# Mutating a minibinder against a HIT domain protein

The target, a HIT domain-containing protein from Burkholderiales: MSCPLCEGDGGFVVARTPQFRVVRVVDGDEAQRFPAFYRLIWSAHVAEFSDLSVTDRHACMDAVTEIERTLRSLLAPTKVNIASLGNVVPHLHWHVVARFDWDSHFPAPIWAMPQRELGGPAVERLPLALARVDAAVLHSLTIAIR

The starting design, a 64-residue minibinder: MPLFDDFWDFSEFVRDILLSAADDEEAMRTLKRELKRRGASPEQRAIAIELLKEMREERRRRRR

This is the structural model for those sequences.
């Protein structure tokens, strides 16, 4: 079977290195409901986090941490969610999602049932444009992951 | 097709423009011109513009 994360980017590419790429989810209902939703996607097709070397595990989690820190700093979310699932696409990737107590699912996980309807686009509730968030994520990674 | 091989190259491209320009207005004009020449998508252009602004603020903080 083909792997969609091997064959495609998995979102709008914010940052790319030989080891991984960071994308923002831009298509579908998830992007509309959770506009500050990023993924770190490992370049090589490995299924599990423990398949990575110690050095690669550190690089992976350092990058995930920088995405989280950036989202916290710019968006002041109620919480940031970090998850690696992979049941549908068994290619290692990490979700990093800014969560707000007003979002459609809070306090439930984004994959659960909605808790409420929003009166307008979620992106309009963010204090900054997504391009600014993207640029800050990229910049933070270039500083921290050298 | 990626605009650059990796984000280090992209970051250096933007930084070189900022540091080479006579002022911030020239830096922005040059960045926009170069992104157009390279075929950057609207999304790629937006992130590059915001990156230039971020680097500009970082430089100002360091000089204070």
């Amino acid at each position: 079977m083909s792997c969609p994360l091997c064959e495609g980017d998995g979102g709008f590419v914010v940052a790319r290195t030989p080891q991984f790429r960071v994308v923002r989810v831009v298509d579908g209902d998830e992007a509309q409901r959770f506009p500050a939703f990023y993924r770190l996607i490992w370049s090589a097709h490995v299924a599990e986090f423990s398949d990575l070397s110690v050095t690669d595990r550190h690089a992976c989690m350092d990058a995930v941490t920088e995405i989280e820190r950036t989202l916290r700093s710019l968006l002041a979310p109620t919480k940031v969610n970090i998850a690696s699932l992979g049941n549908v696409v068994p290619h290692l990737h990490w979700h990093v999602v800014a969560r707000f107590d007003w979002d459609s699912h809070f306090p439930a996980p984004i994959w659960a049932m909605p808790q409420r309807e929003l009166g307008g686009p979620a992106v309009e509730r963010l204090p900054l444009a997504l391009a600014r968030v993207d640029a800050a994520v990229l910049h933070s990674l270039t500083i921290a992951i050298r | 097709m990626p605009l650059f091989d990796d984000f280090w190259d992209f970051s250096e491209f933007v930084r070189d423009i900022l540091l080479s320009a006579a002022d911030d207005e020239e830096a922005m004009r040059t960045l926009k011109r170069e992104l157009k020449r390279r075929g950057a998508s609207p999304e790629q252009r937006a992130i590059a513009i915001e990156l230039l602004k971020e680097m500009r603020e970082e430089r100002r903080r360091r000089r204070r």

The site on the target comprised a strand running from Phe12 to Thr17, a helix spanning Ala131 to Ile143, and the nearby loop residues Pro18, Ile145 and Arg146. The binder met it with its first and third helices.

All structures and binding effects described here were predicted by computation, and none was measured. Each round tested one mutation on the reference, meaning the best design up to that point.

## The middle of helix 3

Round 1 introduced Ile47Met, which was predicted to make a better binder than the starting reference. The binder's Ile47 had packed against Val14, Asp134 and Ala135, bridging the target's strand and helix. Methionine kept these partners and also reached the target's Phe12. Its longer, unbranched side chain probably covered this largely nonpolar surface more fully. Met47 was carried forward.

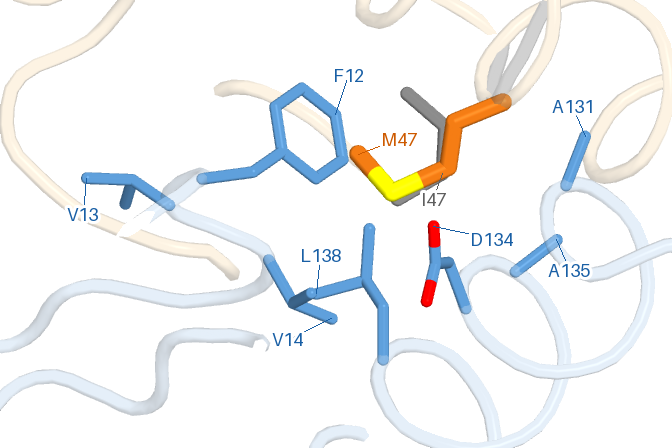
Ile47Met near the target's Phe12, Val14, Asp134 and Ala135, with the old side chain gray, the new one orange and target residues blue. Dashes in these pictures mark polar contacts in a single prediction; the text goes by what most predictions agree on, which may be fewer bonds.

Round 2 tried Glu50Arg, and the takeaway was a steep drop in predicted binding. The binder's Glu50 had rested against the target's Ala131 and Arg132. The variant could not be placed on the target with confidence, so its contacts were unknown. A likely explanation is that the mutation put a positive charge beside Arg132, where a negative one had been complementary. Glu50 stayed.

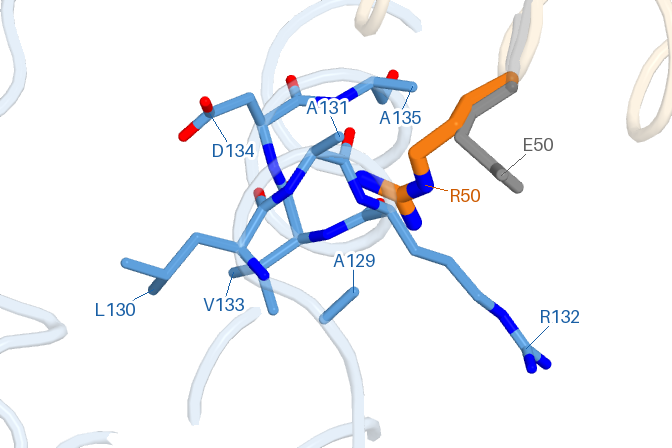
Glu50Arg, laid onto the earlier design's pose, near the target's Ala131 and Arg132.

## Helix 1 between the target's strand and helix

In round 3, predicted binding with Phe7Met improved greatly. The binder's Phe7 had sat among the target's Ala15, Thr17, Leu138, Leu141 and Thr142, with a backbone-to-backbone hydrogen bond to Arg16. Methionine preserved all of this and extended to Ile145, while the binder's neighboring Trp8 gained a hydrogen bond to the Ile145 backbone. A flexible hydrophobic chain seemed to fit this pocket better than a rigid ring. Met7 joined the reference.

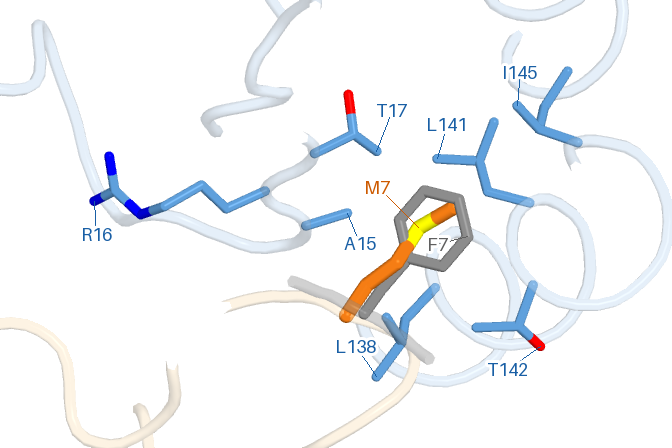
Phe7Met among the target's Ala15, Arg16, Thr17, Leu138, Leu141, Thr142 and Ile145.

## The start of helix 3

Round 4 tested Ala46Ser, and the computed verdict was essentially unchanged binding. Both alanine and serine only grazed the target's Ala131, and the added hydroxyl found no partner on the target. The reference kept Ala46.

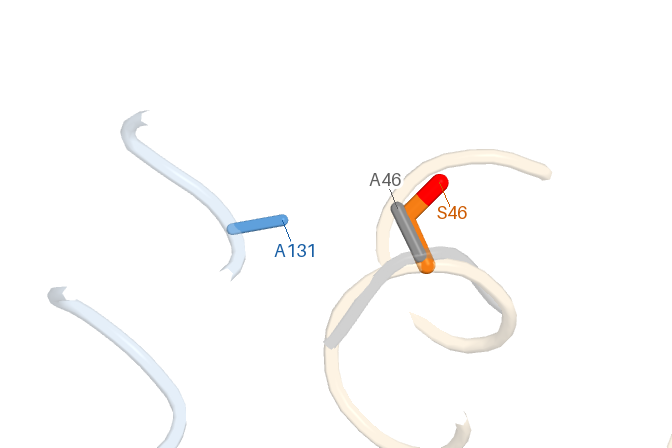
Ala46Ser beside the target's Ala131.

The round 5 variant, Glu43Asp, had a predicted affinity similar to that of the reference. The binder's Glu43 had leaned on the target's Phe12, and aspartate did the same despite being a carbon shorter. The extra reach apparently mattered little, and the mutation was not adopted.

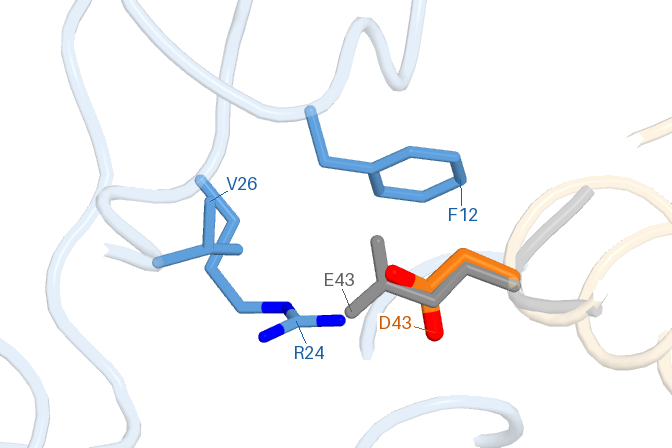
Glu43Asp near the target's Phe12, Arg24 and Val26.

## The pocket around Leu138 and Leu141

Round 6 made Met7Glu, which was predicted to leave a far poorer binder than the reference. Glutamate kept the backbone hydrogen bond to the target's Arg16 and packed against Ala15, Arg16, Leu138 and Thr142, but it lost Thr17, Leu141 and Ile145. The binder's Trp8 also lost both its packing and its hydrogen bond with Ile145.

Glutamate is not far from methionine in size, so the trouble was probably chemical. A carboxylate is costly to remove from water, and a hydrophobic pocket offers little in return. Met7 was retained.

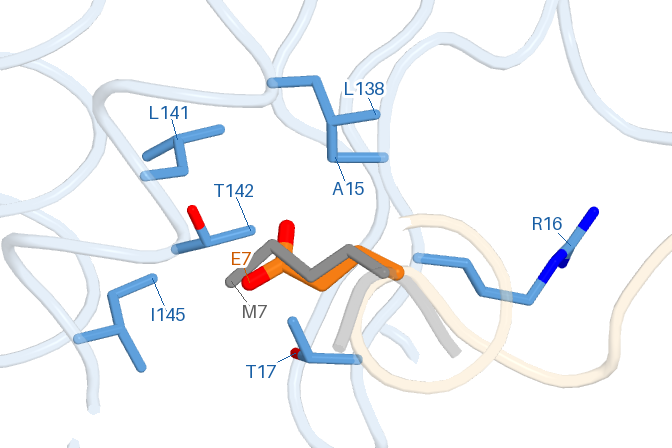
Met7Glu among the target's Ala15, Arg16, Thr17, Leu138, Leu141, Thr142 and Ile145.

## The helix face from Arg132 to His139

Round 7 brought Glu54Ile, and the takeaway was improved binding in the model. The binder's Glu54 had touched only the target's His139, whereas isoleucine also packed against Arg132, Ala135 and Ala136. Alanines leave an open, nonpolar patch on a helix, which a branched hydrocarbon side chain is well suited to cover.

Other contacts appeared too. The binder's Glu50 and Glu57 formed salt bridges with the target's Arg132, and the binder's Ser11 settled against the target's Thr142. The gain may have come from the direct packing, these indirect changes or both. Ile54 was carried forward.

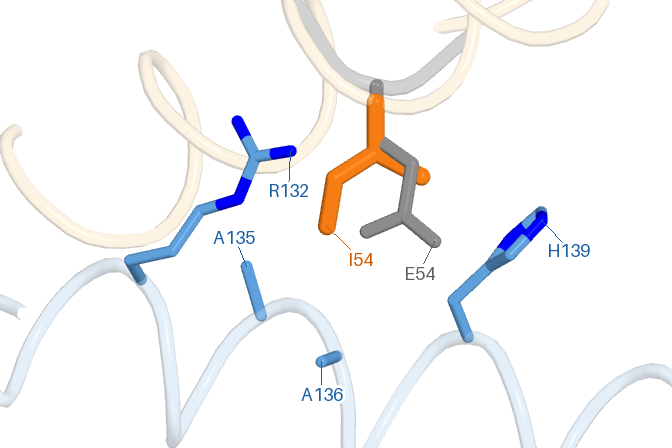
Glu54Ile against the target's Arg132, Ala135, Ala136 and His139.

## Around Phe12 and the binder's N-terminus

In round 8, predicted binding with Glu43Asn held level. Asparagine lay against the target's Phe12 just as glutamate had. Taken with the aspartate variant, this suggested that neither the length nor the negative charge of binder residue 43 was essential. Glu43 remained.

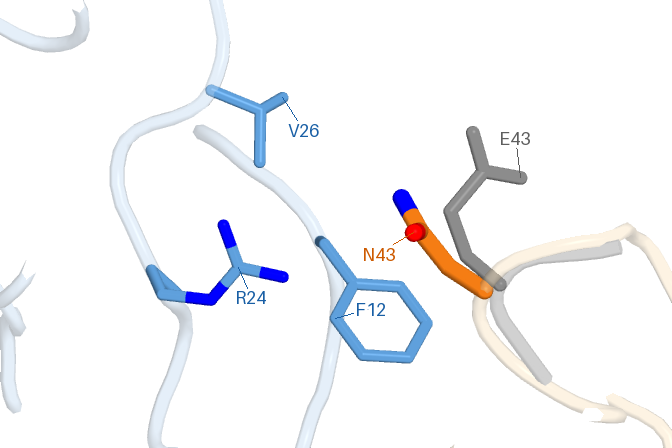
Glu43Asn near the target's Phe12, Arg24 and Val26.

Round 9 tried Met1Arg, and the model's verdict was no real change in binding. The binder's first residue lay in a loop and made no stable contact with the target as either amino acid, so the new charge had no evident partner. The mutation was set aside.

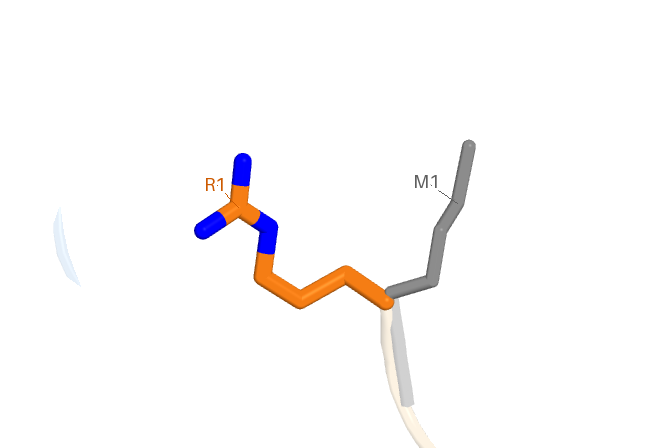
Met1Arg, with no target residue close enough to be drawn.

Variant Gln44Glu, in round 10, came out close to the reference in computed affinity. The binder's Gln44 had packed on the target's Phe12, and glutamate, which has nearly the same shape, did likewise. This contact appeared to tolerate an added charge. Gln44 was kept.

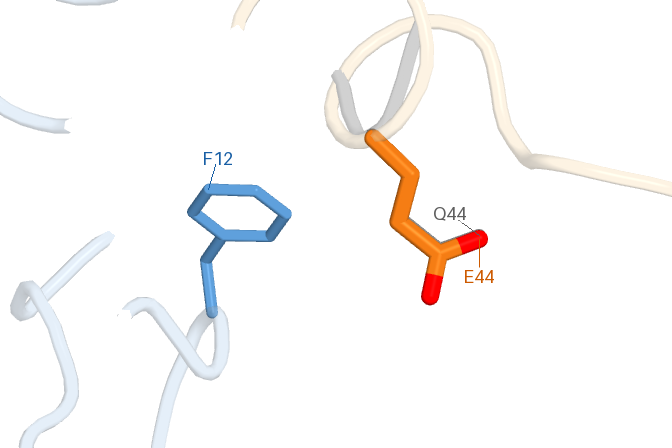
Gln44Glu beside the target's Phe12.

## The loop at Ile145 and Arg146

Round 11 introduced Trp8Arg, which was predicted to leave the binder about as good as the reference. The binder's Trp8 had packed on the target's Thr17, Thr142, Ile145 and Arg146 and hydrogen-bonded to the Ile145 backbone. Arginine merely brushed these residues and Pro18, and the hydrogen bond disappeared.

The contacts did not explain why this cost so little. The result did suggest that the Trp8 hydrogen bond was not the main source of the gain in round 3. Trp8 stayed in place.

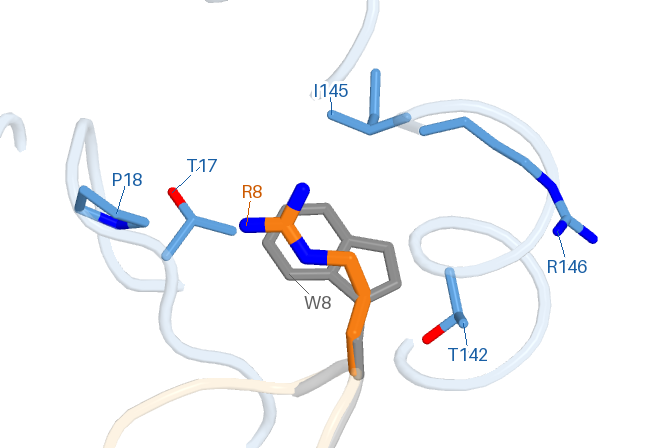
Trp8Arg near the target's Thr17, Pro18, Thr142, Ile145 and Arg146.

## Binder surfaces outside the site

Round 12 tested Asp23Ser, and the takeaway was that modelled binding held steady. This binder loop position had no lasting contact with the target before or after it lost its negative charge. The reference kept Asp23.

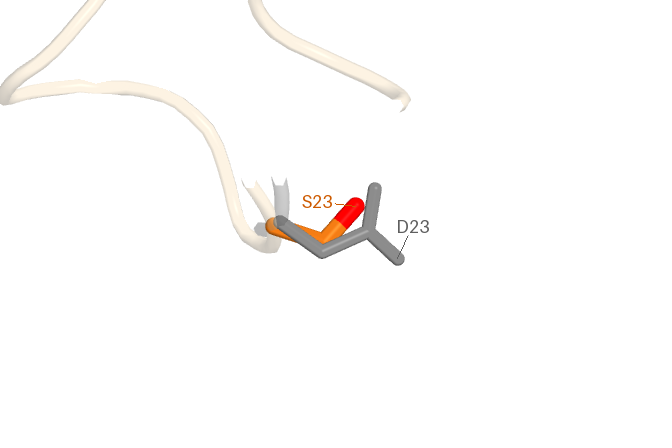
Asp23Ser, with no target residue near enough to be shown.

In round 13, predicted binding with Ser20Ala stayed about the same. Alanine generally favors a helix more than serine does, but at this spot in the binder's helix 1 neither residue engaged the target. The mutation was not taken up.

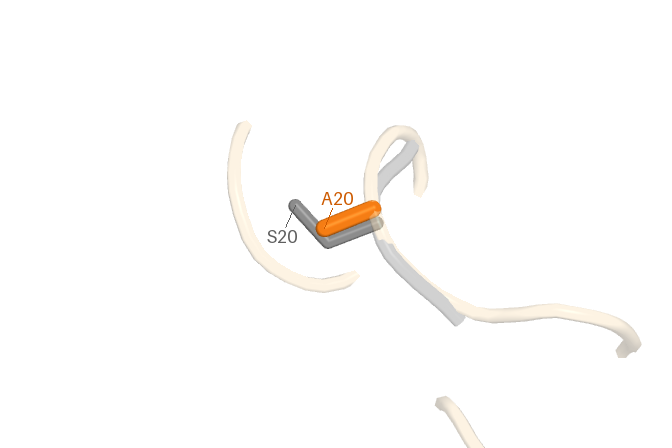
Ser20Ala, with no target residue within drawing range.

Round 14 made Ile49Gln, and the verdict was again little change in predicted binding. Although it was next to Glu50 in the binder's helix 3, residue 49 formed no steady target contact, whether hydrophobic or polar. Consecutive residues in a helix point about 100 degrees apart, so neighbors can have very different roles. Ile49 remained.

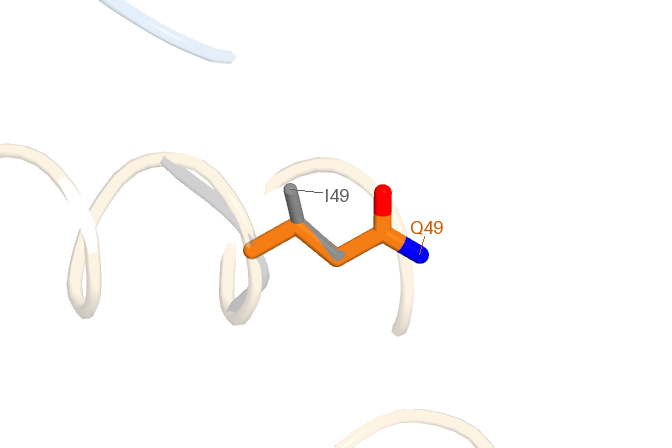
Ile49Gln, with no target residue close enough to appear.

## The pocket beside Ala15 and Thr17

The round 15 variant, Met7Phe, had a lower predicted affinity than the reference. The restored ring packed against most of the same target residues, as well as Arg16, and the backbone hydrogen bond survived. However, it no longer reached the target's Ile145, and the binder's Trp8 lost its hydrogen bond there.

This mirrored round 3, now with Ile54 present. Since both phenylalanine and glutamate fell short, the pocket seemed to require the right shape as well as hydrophobicity. Met7 was kept.

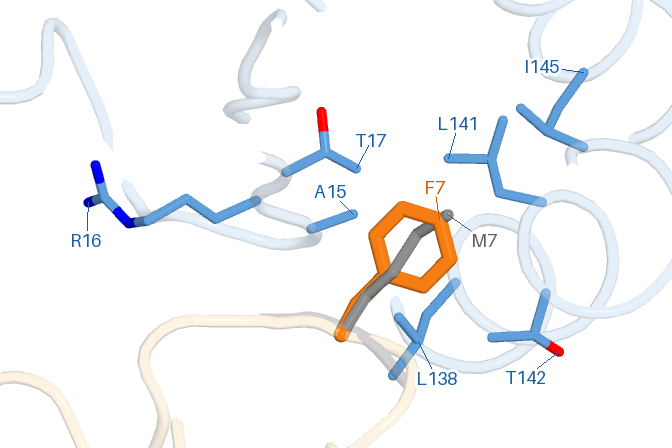
Met7Phe among the target's Ala15, Arg16, Thr17, Leu138, Leu141, Thr142 and Ile145.

## The flanks at His139 and Phe12

Round 16 tried Arg15Glu, which was predicted to leave the binder essentially on a par with the reference. Arg15, in the binder's helix 1, had only skimmed the target's His139, and glutamate made no stable contact at all. So faint a touch probably contributed little. The mutation was not retained.

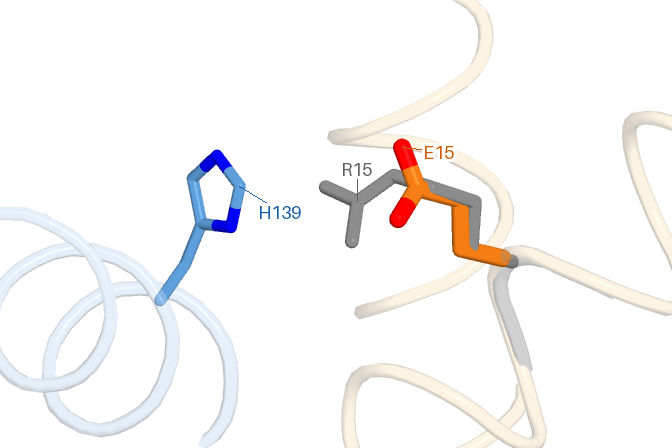
Arg15Glu near the target's His139.

Round 17 revisited Glu43Asp, this time with Ile54 in the reference, and the takeaway was much the same predicted binding. Aspartate again took over glutamate's packing on the target's Phe12, in agreement with round 5. Glu43 stayed.

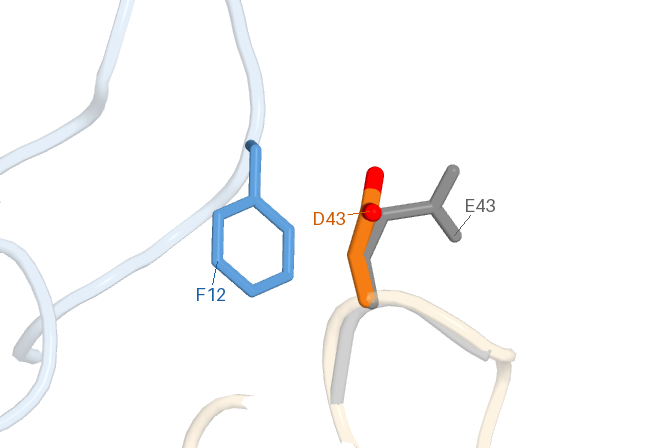
Glu43Asp beside the target's Phe12.

In round 18, computed binding with Glu58Val held about even. The binder's Glu58 had packed against the target's His139 and hydrogen-bonded to it, while valine made only glancing contact. Hydrogen bonds at the edge of an interface compete with water, which may be why losing this one mattered so little. Glu58 was kept.

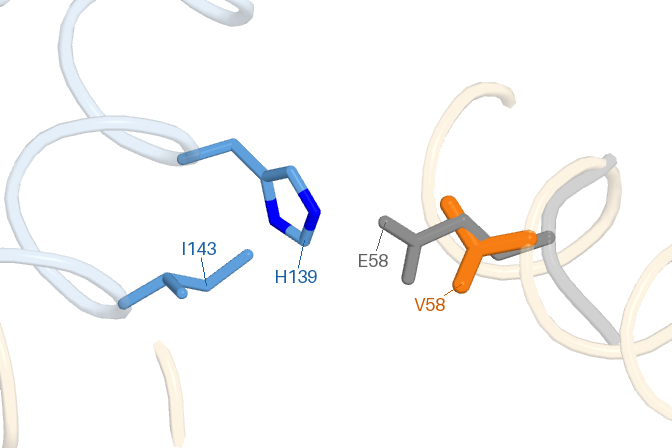
Glu58Val near the target's His139 and Ile143.

## The whole interface

The best design overall carried Phe7Met, Ile47Met and Glu54Ile. It was predicted to bind far better than the starting design, and its interface was modelled with confidence.

Its sequence: MPLFDDMWDFSEFVRDILLSAADDEEAMRTLKRELKRRGASPEQRAMAIELLKIMREERRRRRR

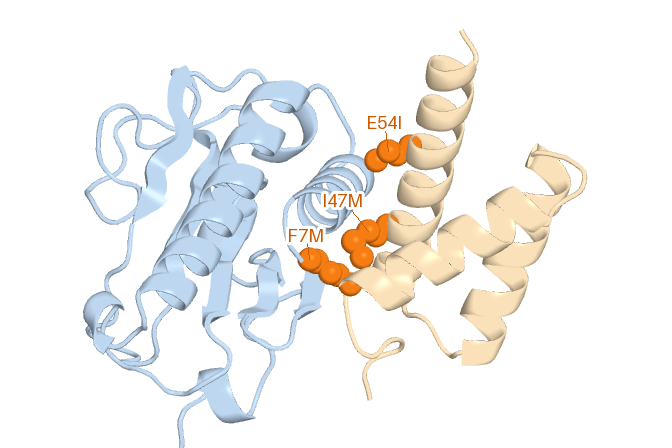
The final complex, with the target pale blue, the binder pale orange and the side chains changed by Phe7Met, Ile47Met and Glu54Ile shown as orange spheres.

## What the target wants from a binder

The predictions favored well-fitted nonpolar side chains at three binder positions. Methionine at 7 filled the pocket lined by the target's Ala15, Thr17, Leu138, Leu141, Thr142 and Ile145, with its backbone bonded to Arg16. Methionine at 47 spanned the target's Phe12, Val14, Asp134 and Ala135. Isoleucine at 54 covered Ala135 and Ala136, between Arg132 and His139.

They also favored keeping glutamate at binder position 50, which joined Glu57 in pairing with the target's Arg132. Binder residues Phe10, Ser11, Leu51, Met55 and Glu57 made contacts but were never varied, so their importance remained untested. Positions 8, 15, 43, 44, 46 and 58 tolerated the substitutions tried, as did those outside the site.

The choices to avoid, according to the predictions, were arginine at 50, glutamate at 7 and, less severely, phenylalanine at 7.